The target is the ribosomal silencing factor RsfS from Chloroflexota.

Target sequence: MVHGLINSLEEKKAEDVVLLDLKDIAIFTDYFIICSGTSNRMLNSLVRSVRETAKKKFNIIGKKEGEPQDGWITLDYGDVVVHIFSPKNRAYYQLEKLWEKGRLLLKLK

Starting minibinder sequence: SRLEGIREAAKAILGWAEKFAEDHPGAREEADELIRRLRELIENPDDSPDRIASIYRAVMRLFIRDSQ

Folding the sequences together gives this model.
């Protein structure tokens, strides 16, 4: 499922895609997928692409938090959480640093 | 250990929430309640991931709501 969701983000030109493996740090999920979109329209496109792929290919409906105007949207699929940020909020929250003890599996530009 | 991993995760989230509370005075009361829950979890870790997950999600919801 993780690679399918990353592919959907890449198809919509998501920026700075990161995959973190969190299984060894005893938190409540196995993976974070983190990416950026530079406009509210792009953020919305990324959200829709991930949700469509999750539903159509993997038959799963996650929980969504946030809207493009918030600059941070989460799509929670249980074992995988997708974080879609504006660049400003990604730099402020530093989610990757918060979970730096996780294993970096992938880093795309 | 699982309990030590939960403590370390709770410590990380605590530092994150404390920074947010300093930067967002309007959210201070809500942030302080989540900070208190995180300190309790650090003092008496629970090996159930549901408790830390609930707190983390509440922290994220607060951040998303007040980040605009």
């Amino acid at each position: 499922m993780v690679h399918g969701l990353i592919n959907s983000l890449e198809e919509k030109k998501a920026e700075d895609v990161v995959l973190l493996d969190l299984k060894d740090i005893a938190i409540f999920t196995d993976y974070f997928i983190i990416c950026s979109g530079t406009s509210n329209r792009m953020l919305n496109s990324l959200v829709r692409s991930v949700r469509e792929t999750a539903k159509k290919k993997f038959n799963i409906i996650g929980k969504k938090e946030g809207e493009p105007q918030d600059g941070w949207i989460t799509l929670d699929y249980g074992d995988v959480v997708v974080h879609i940020f504006s660049p400003k909020n990604r730099a402020y929250y530093q989610l990757e640093k918060l979970w730096e003890k996780g294993r970096l599996l992938l880093k795309l530009k | 250990s699982r309990l030590e991993g939960i403590r370390e995760a709770a410590k990380a989230i605590l530092g994150w929430a404390e920074k947010f509370a300093e930067d967002h005075p309007g959210a201070r009361e809500e942030a302080d309640e989540l900070i208190r829950r995180l300190r309790e979890l650090i003092e008496n870790p629970d090996d159930s991931p549901d408790r830390i997950a609930s707190i983390y999600r509440a922290v994220m919801r607060l951040f998303i709501r007040d980040s605009q």

All structures and effects on binding described here are computed predictions, not measurements.

Which binds the target more strongly, the starting design or a candidate with I13V in its first helix?

Prediction: Neither; they look equivalent. Isoleucine rests against the target's W99, and valine, one carbon shorter, still reaches it. The extra carbon seems to add little, and the starting sequence remains the working design.

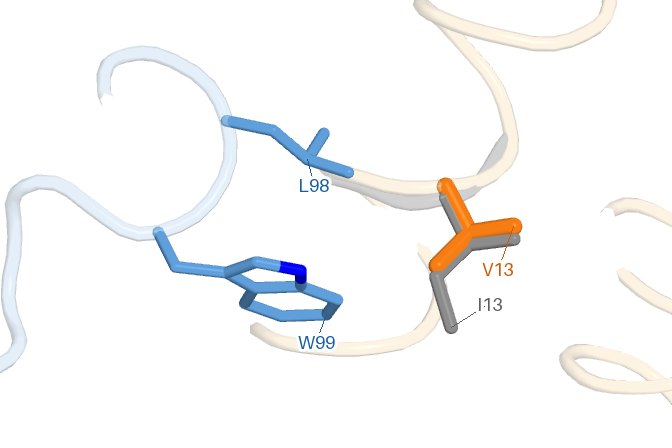
I13V near target L98 and W99, with the old side chain in gray, the new one in orange and the target's residues in blue. The close-ups each come from a single predicted structure, whose polar contacts are dashed; the text follows the consensus of the predictions, so the two can differ.

Can M60V, in the binder's third helix, be regarded as beneficial for engaging the target?

Prediction: Yes, it is beneficial. Both side chains lie against the target's W72, so the partner is unchanged. Methionine is long and flexible, whereas valine is compact and may meet the tryptophan ring with less freedom of movement to lose. This candidate becomes the working design.

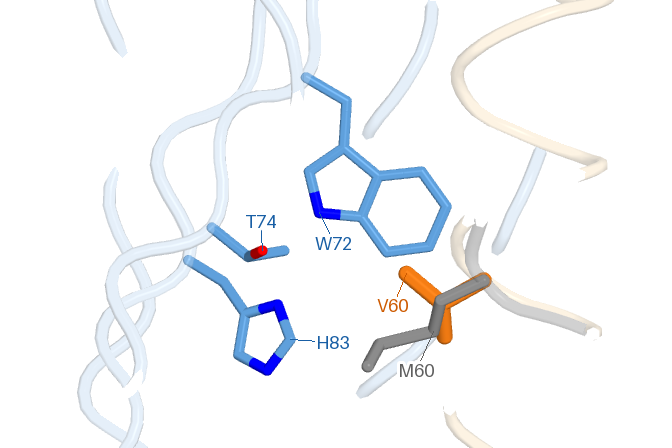
M60V beside target W72, T74 and H83.

Does the pair V60L and F63V, both in the third helix, impair binding?

Prediction: Yes, severely. In the working design, V60 and F63 share the target's W72, and F63 also meets target Y93 through close contact and a backbone hydrogen bond. The candidate cannot be placed reliably on the target, so its contacts are unknown. Leucine may crowd the site, or losing the phenyl ring may leave a gap. Neither substitution is kept.

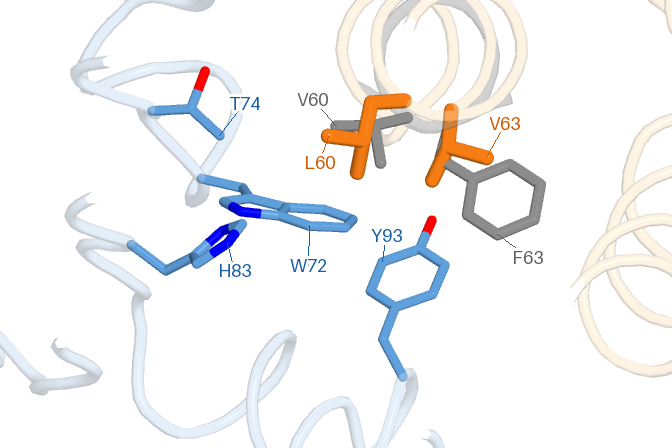
V60L and F63V with target W72, T74, H83 and Y93.

What follows for target engagement from A9Y together with A12F, in the first helix?

Prediction: Probably much weaker engagement. Binder A9 sits against the target's W99, and A12 just grazes target L98. With aromatic rings in place of both methyl groups, no dependable bound arrangement emerges. The helix may lie too close to the target to admit so much bulk, though either ring could be responsible. Both alanines stay.

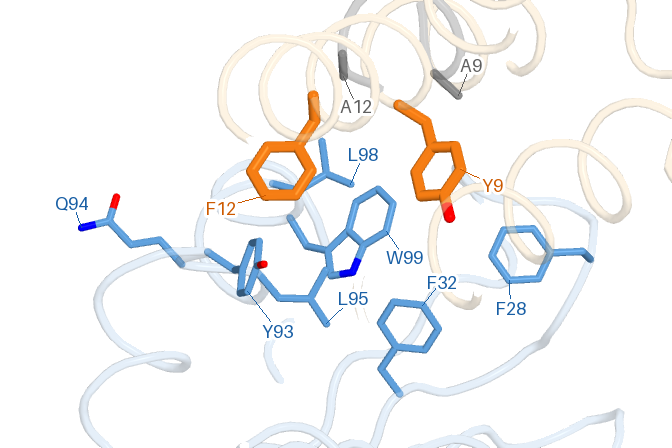
A9Y and A12F among target residues including L95, L98 and W99.

Is binding worse or better with K19R, further along the first helix?

Prediction: Neither; it is unchanged. Lysine only brushes the target's Y92, and arginine does the same. Exchanging one long, positive side chain for another at the margin offers little that is new, and K19 stays.

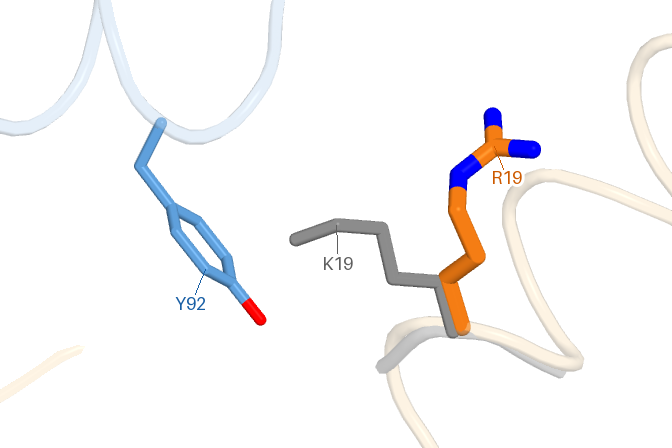
K19R next to target Y92.

How does a candidate with A53I, in the third helix, rank against the working design?

Prediction: They look equivalent. Alanine and isoleucine both contact the target's F28, and elsewhere binder Q68 gains a hydrogen bond to target D70. There appears to be room for a larger hydrophobic group here, but no reward for it, so the substitution is left behind.

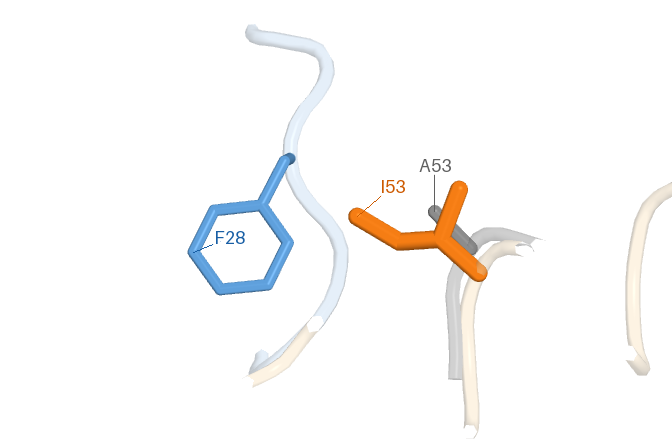
A53I beside target F28.

Is I52V, one position earlier, beneficial for engagement?

Prediction: No, it is inconsequential. Isoleucine makes glancing contact with the target's I27 and F28, while the shorter valine has no consistent partner on the target. That light touch seems dispensable. The working design keeps I52.

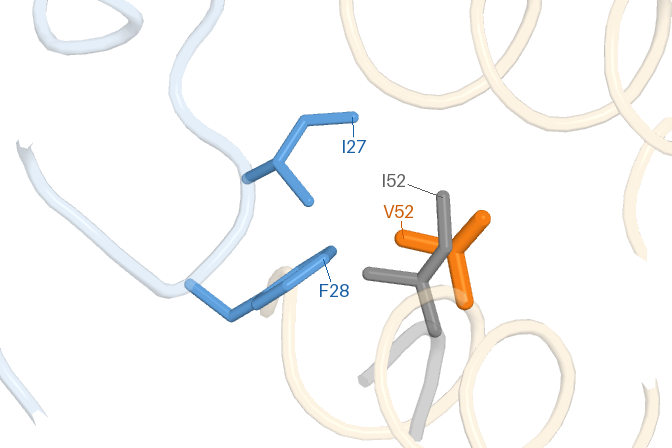
I52V near target I27 and F28.

Do R2K in the first helix and P49Y in the third together impair binding?

Prediction: No; binding is left intact. Lysine gives up the arginine's faint contact with target I27, while tyrosine leans on I27 as proline does.

Elsewhere, binder F20 gains contact with target Y92, and binder H24 and Y56 form hydrogen bonds to target Y93 and W99, respectively. Binder A9, W16 and H24 lose their respective contacts with target W99, Y93 and Y92. The gains and losses may offset one another, and the pair is not adopted.

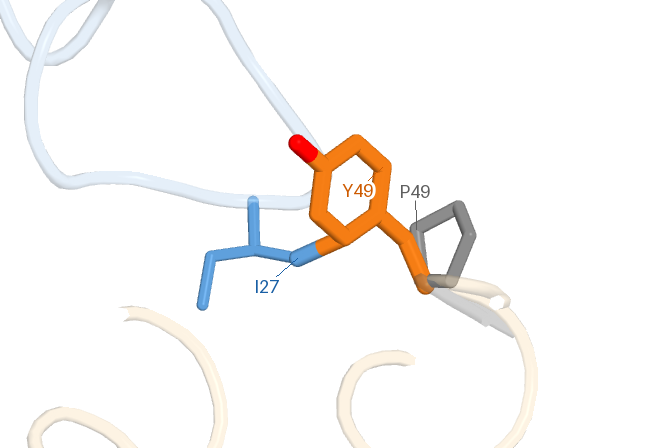
P49Y beside target I27.

What is the consequence of R2W for target engagement?

Prediction: Probably no change. Arginine, near the binder's N-terminus, scarcely reaches the target's I27, and tryptophan finds no lasting contact. A large hydrophobic ring presumably needs a surface to settle against before it can help. R2 stays.

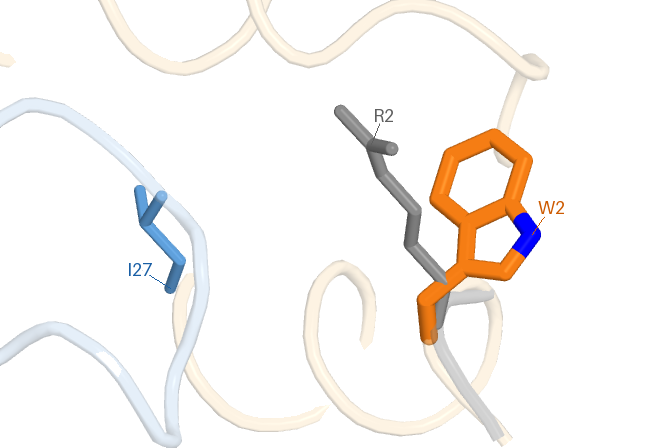
R2W near target I27.

Is binding worse or better with P49R?

Prediction: Neither. Proline's contact with target I27 gives way to a hydrogen bond from arginine to the I27 backbone, along with contact with target F28. Binder R57 also reaches F28, while binder D23 loses its packing against target Y92. A new hydrogen bond need not be a net gain, since it replaces bonds to water. P49 is retained.

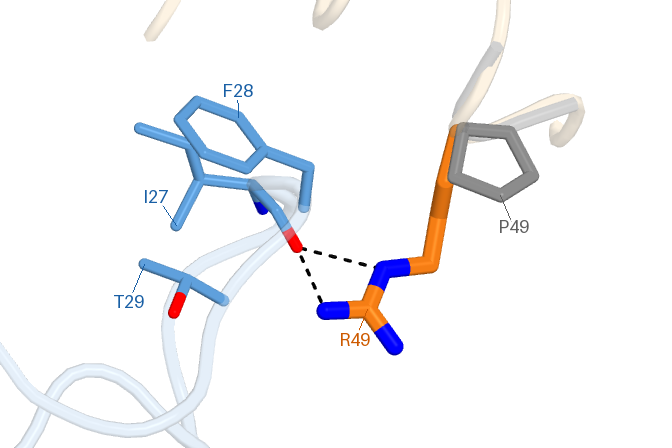
P49R with target I27, F28 and T29.

Which binds more strongly, the working design or a candidate carrying I52V and V60I?

Prediction: The working design, by a wide margin. Isoleucine at position 60 still contacts the target's W72, and V52 now rests against target I27 and F28. Binder Q68 gains a hydrogen bond to target D70, and binder D23 loses its packing against target Y92.

These contacts hardly explain so large a drop. Because I52V alone makes no predicted difference, suspicion falls on V60I, although the two could interact. Perhaps the space beside W72 fits valine and tolerates a pliable methionine, but resists a larger branched side chain. The pair is discarded.

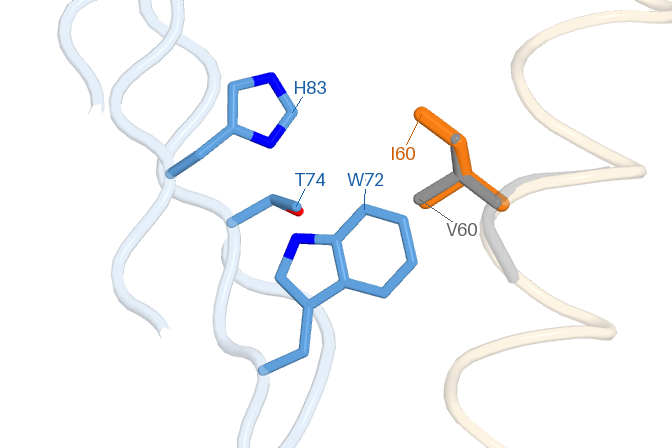
V60I beside target W72, T74 and H83.

Can A9R be counted as beneficial for engagement?

Prediction: No, it is inconsequential. Alanine's contact with target W99 is exchanged for one with target I25, and the arginine's positive charge comes close to that of target K101. Binder F20, H24 and Y56 gain the same interactions as in the R2K and P49Y candidate, while binder W16, H24 and F63 lose their respective contacts with target Y93, Y92 and W72. Position 9 thus seems able to hold a long side chain that can bend away. A9 remains.

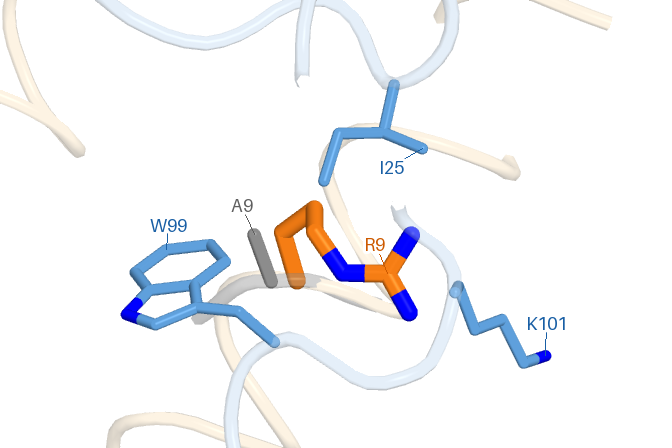
A9R with target I25, W99 and K101.

Does V60L combined with F63Y impair binding?

Prediction: Yes, greatly. The working design meets target W72 with V60 and F63, and target Y93 with F63, but this candidate has no trustworthy placement in which to check those contacts. Tyrosine preserves the ring that F63V removes, which makes the shared V60L a suspect. Still, the added hydroxyl could be harmful in its own right. Both substitutions are dropped.

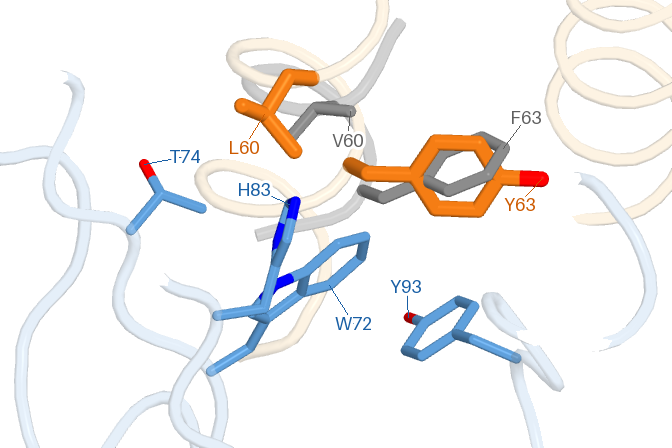
V60L and F63Y with target W72, T74, H83 and Y93.

What do G5Y, in the first helix, and A53K do to target engagement?

Prediction: Probably nothing overall. Glycine only skims the target's I25, whereas tyrosine lies against it. Lysine maintains the alanine's contact with target F28, plausibly through its hydrocarbon stem. Both sites appear to have space to spare, and the working design is unchanged.

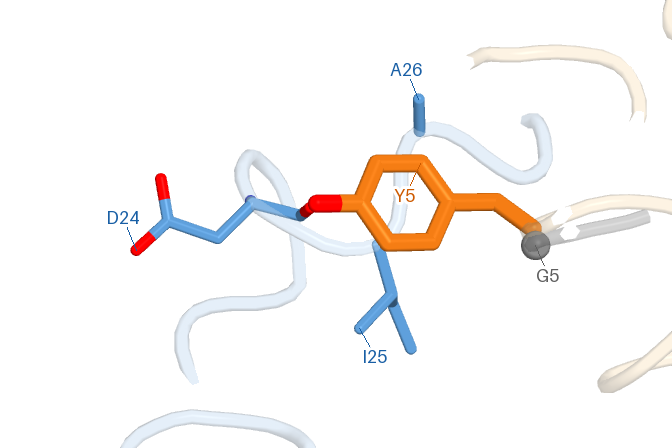
G5Y near target D24, I25 and A26.

Is binding worse or better with A9K and V60L?

Prediction: Much worse. A9 and V60 contact the target's W99 and W72, respectively, and with both replaced the model finds no convincing complex. Lysine might be repelled by target K101, yet arginine is tolerated at the same position. V60L, now common to three candidates with large predicted losses, is the likelier cause, though it has not been tried alone. Neither substitution is carried forward.

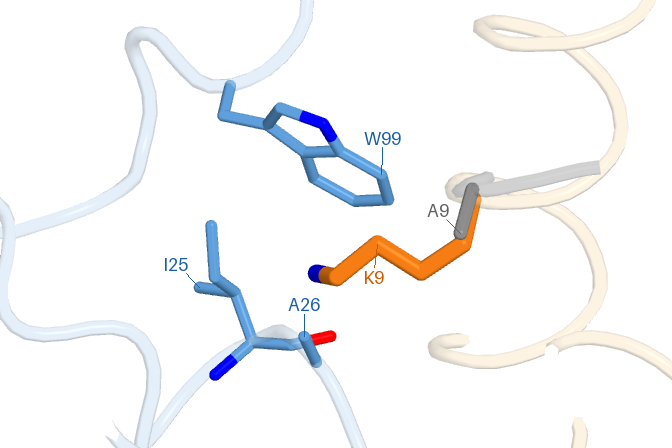
A9K near target I25, A26 and W99, with the candidate laid onto the earlier design's pose.

How does I52Q rank against the working design?

Prediction: The working design binds far more strongly. Where isoleucine lightly touches target I27 and F28, glutamine forms a hydrogen bond to the I27 backbone and lies against F28. Binder D23 loses its packing against target Y92, but it also does so in the neutral P49R candidate.

Since valine is tolerated with no regular target contact, the trouble is probably polarity rather than lost contact. An amide may be costly to bury beside these hydrophobic residues, or may unsettle the binder's own helical packing. I52 stays.

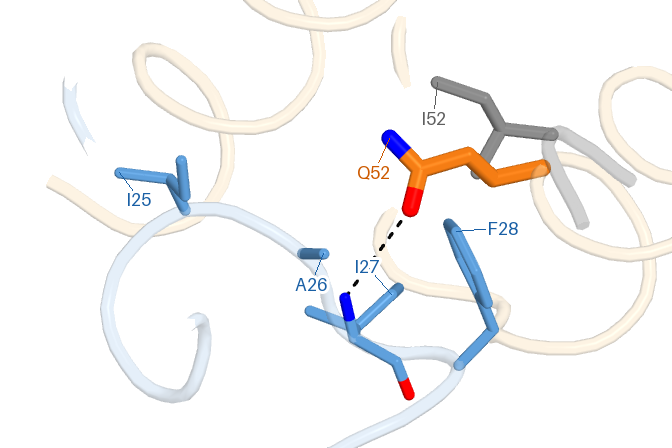
I52Q with target I25, A26, I27 and F28.

Can A12D together with A53G be regarded as beneficial for engagement?

Prediction: Yes, the pair is beneficial. Aspartate grazes the target's L98 much as alanine does, and glycine retains only a trace of the alanine's contact with target F28. Binder Q68 gains a hydrogen bond to target D70, but that bond also appears in candidates with no predicted improvement. The contacts do not explain the gain, and neither substitution can be credited alone. Both enter the working design.

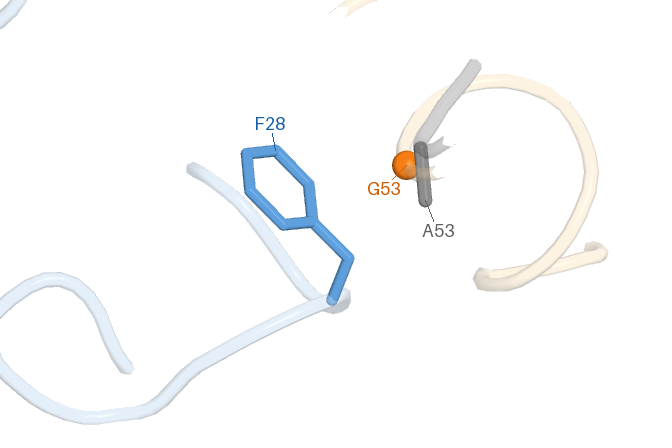
A53G beside target F28.

Does R2K, on its own in this updated design, impair binding?

Prediction: No; binding is left intact. Lysine makes fuller contact with the target's I27 than arginine does, while binder R61 comes near the like charge of target K63. These may be small or offsetting effects, and R2 is kept.

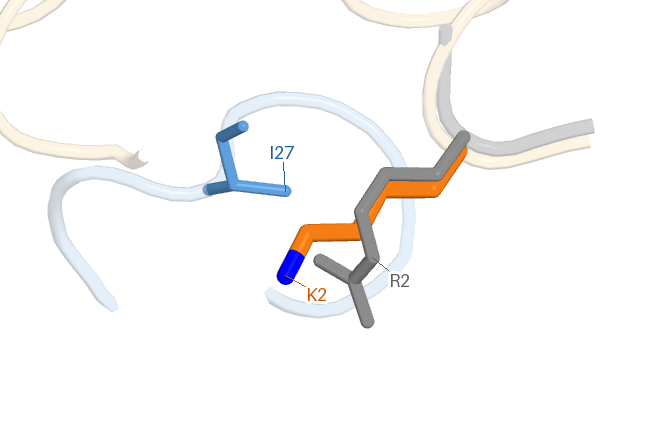
R2K next to target I27.

The best design overall therefore carries A12D, A53G and M60V. It is predicted to bind far better than the starting design, with a confidently modelled interface.

Final sequence: SRLEGIREAAKDILGWAEKFAEDHPGAREEADELIRRLRELIENPDDSPDRIGSIYRAVVRLFIRDSQ

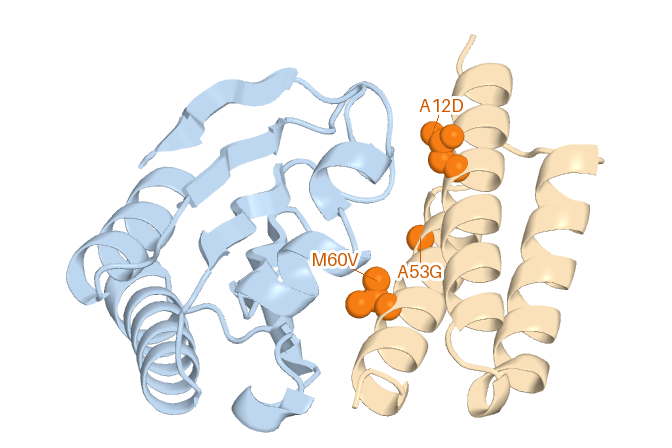
The whole final complex, with the target in pale blue, the binder in pale orange and the side chains that differ from the start as orange spheres.

What, then, does this target want from a binder? The predictions favor hydrophobic and aromatic side chains covering its aromatic residues. Binder W16 meets target W72, Y93, L95 and L98, and binder Y56 spans target F28, F32 and W99. Binder V60, F63 and I64 gather around target W72, while A9 and I13 cover target W99 and F20 adjoins target Y93. Polar support includes a salt bridge from binder R57 to target D76, and hydrogen bonds from binder D23 to target Y92 and from binder S67 and Q68 to target D70. Many of these positions, including W16 and Y56, are never varied, so their importance is inferred from the structure.

The clearest predicted preference is for compact valine at binder position 60, with leucine and isoleucine best avoided, although both are tried only alongside other substitutions. Position 52 favors a nonpolar side chain such as isoleucine or valine over glutamine, and position 13 accepts either of those two hydrophobic residues. Keeping phenylalanine at 63 is the cautious choice, as is avoiding paired aromatic rings at 9 and 12. D12 and G53 are favored as a pair. Positions 2, 5, 19, 49 and 53 tolerate other side chains, but extra bulk or an added hydrogen bond there brings no predicted gain.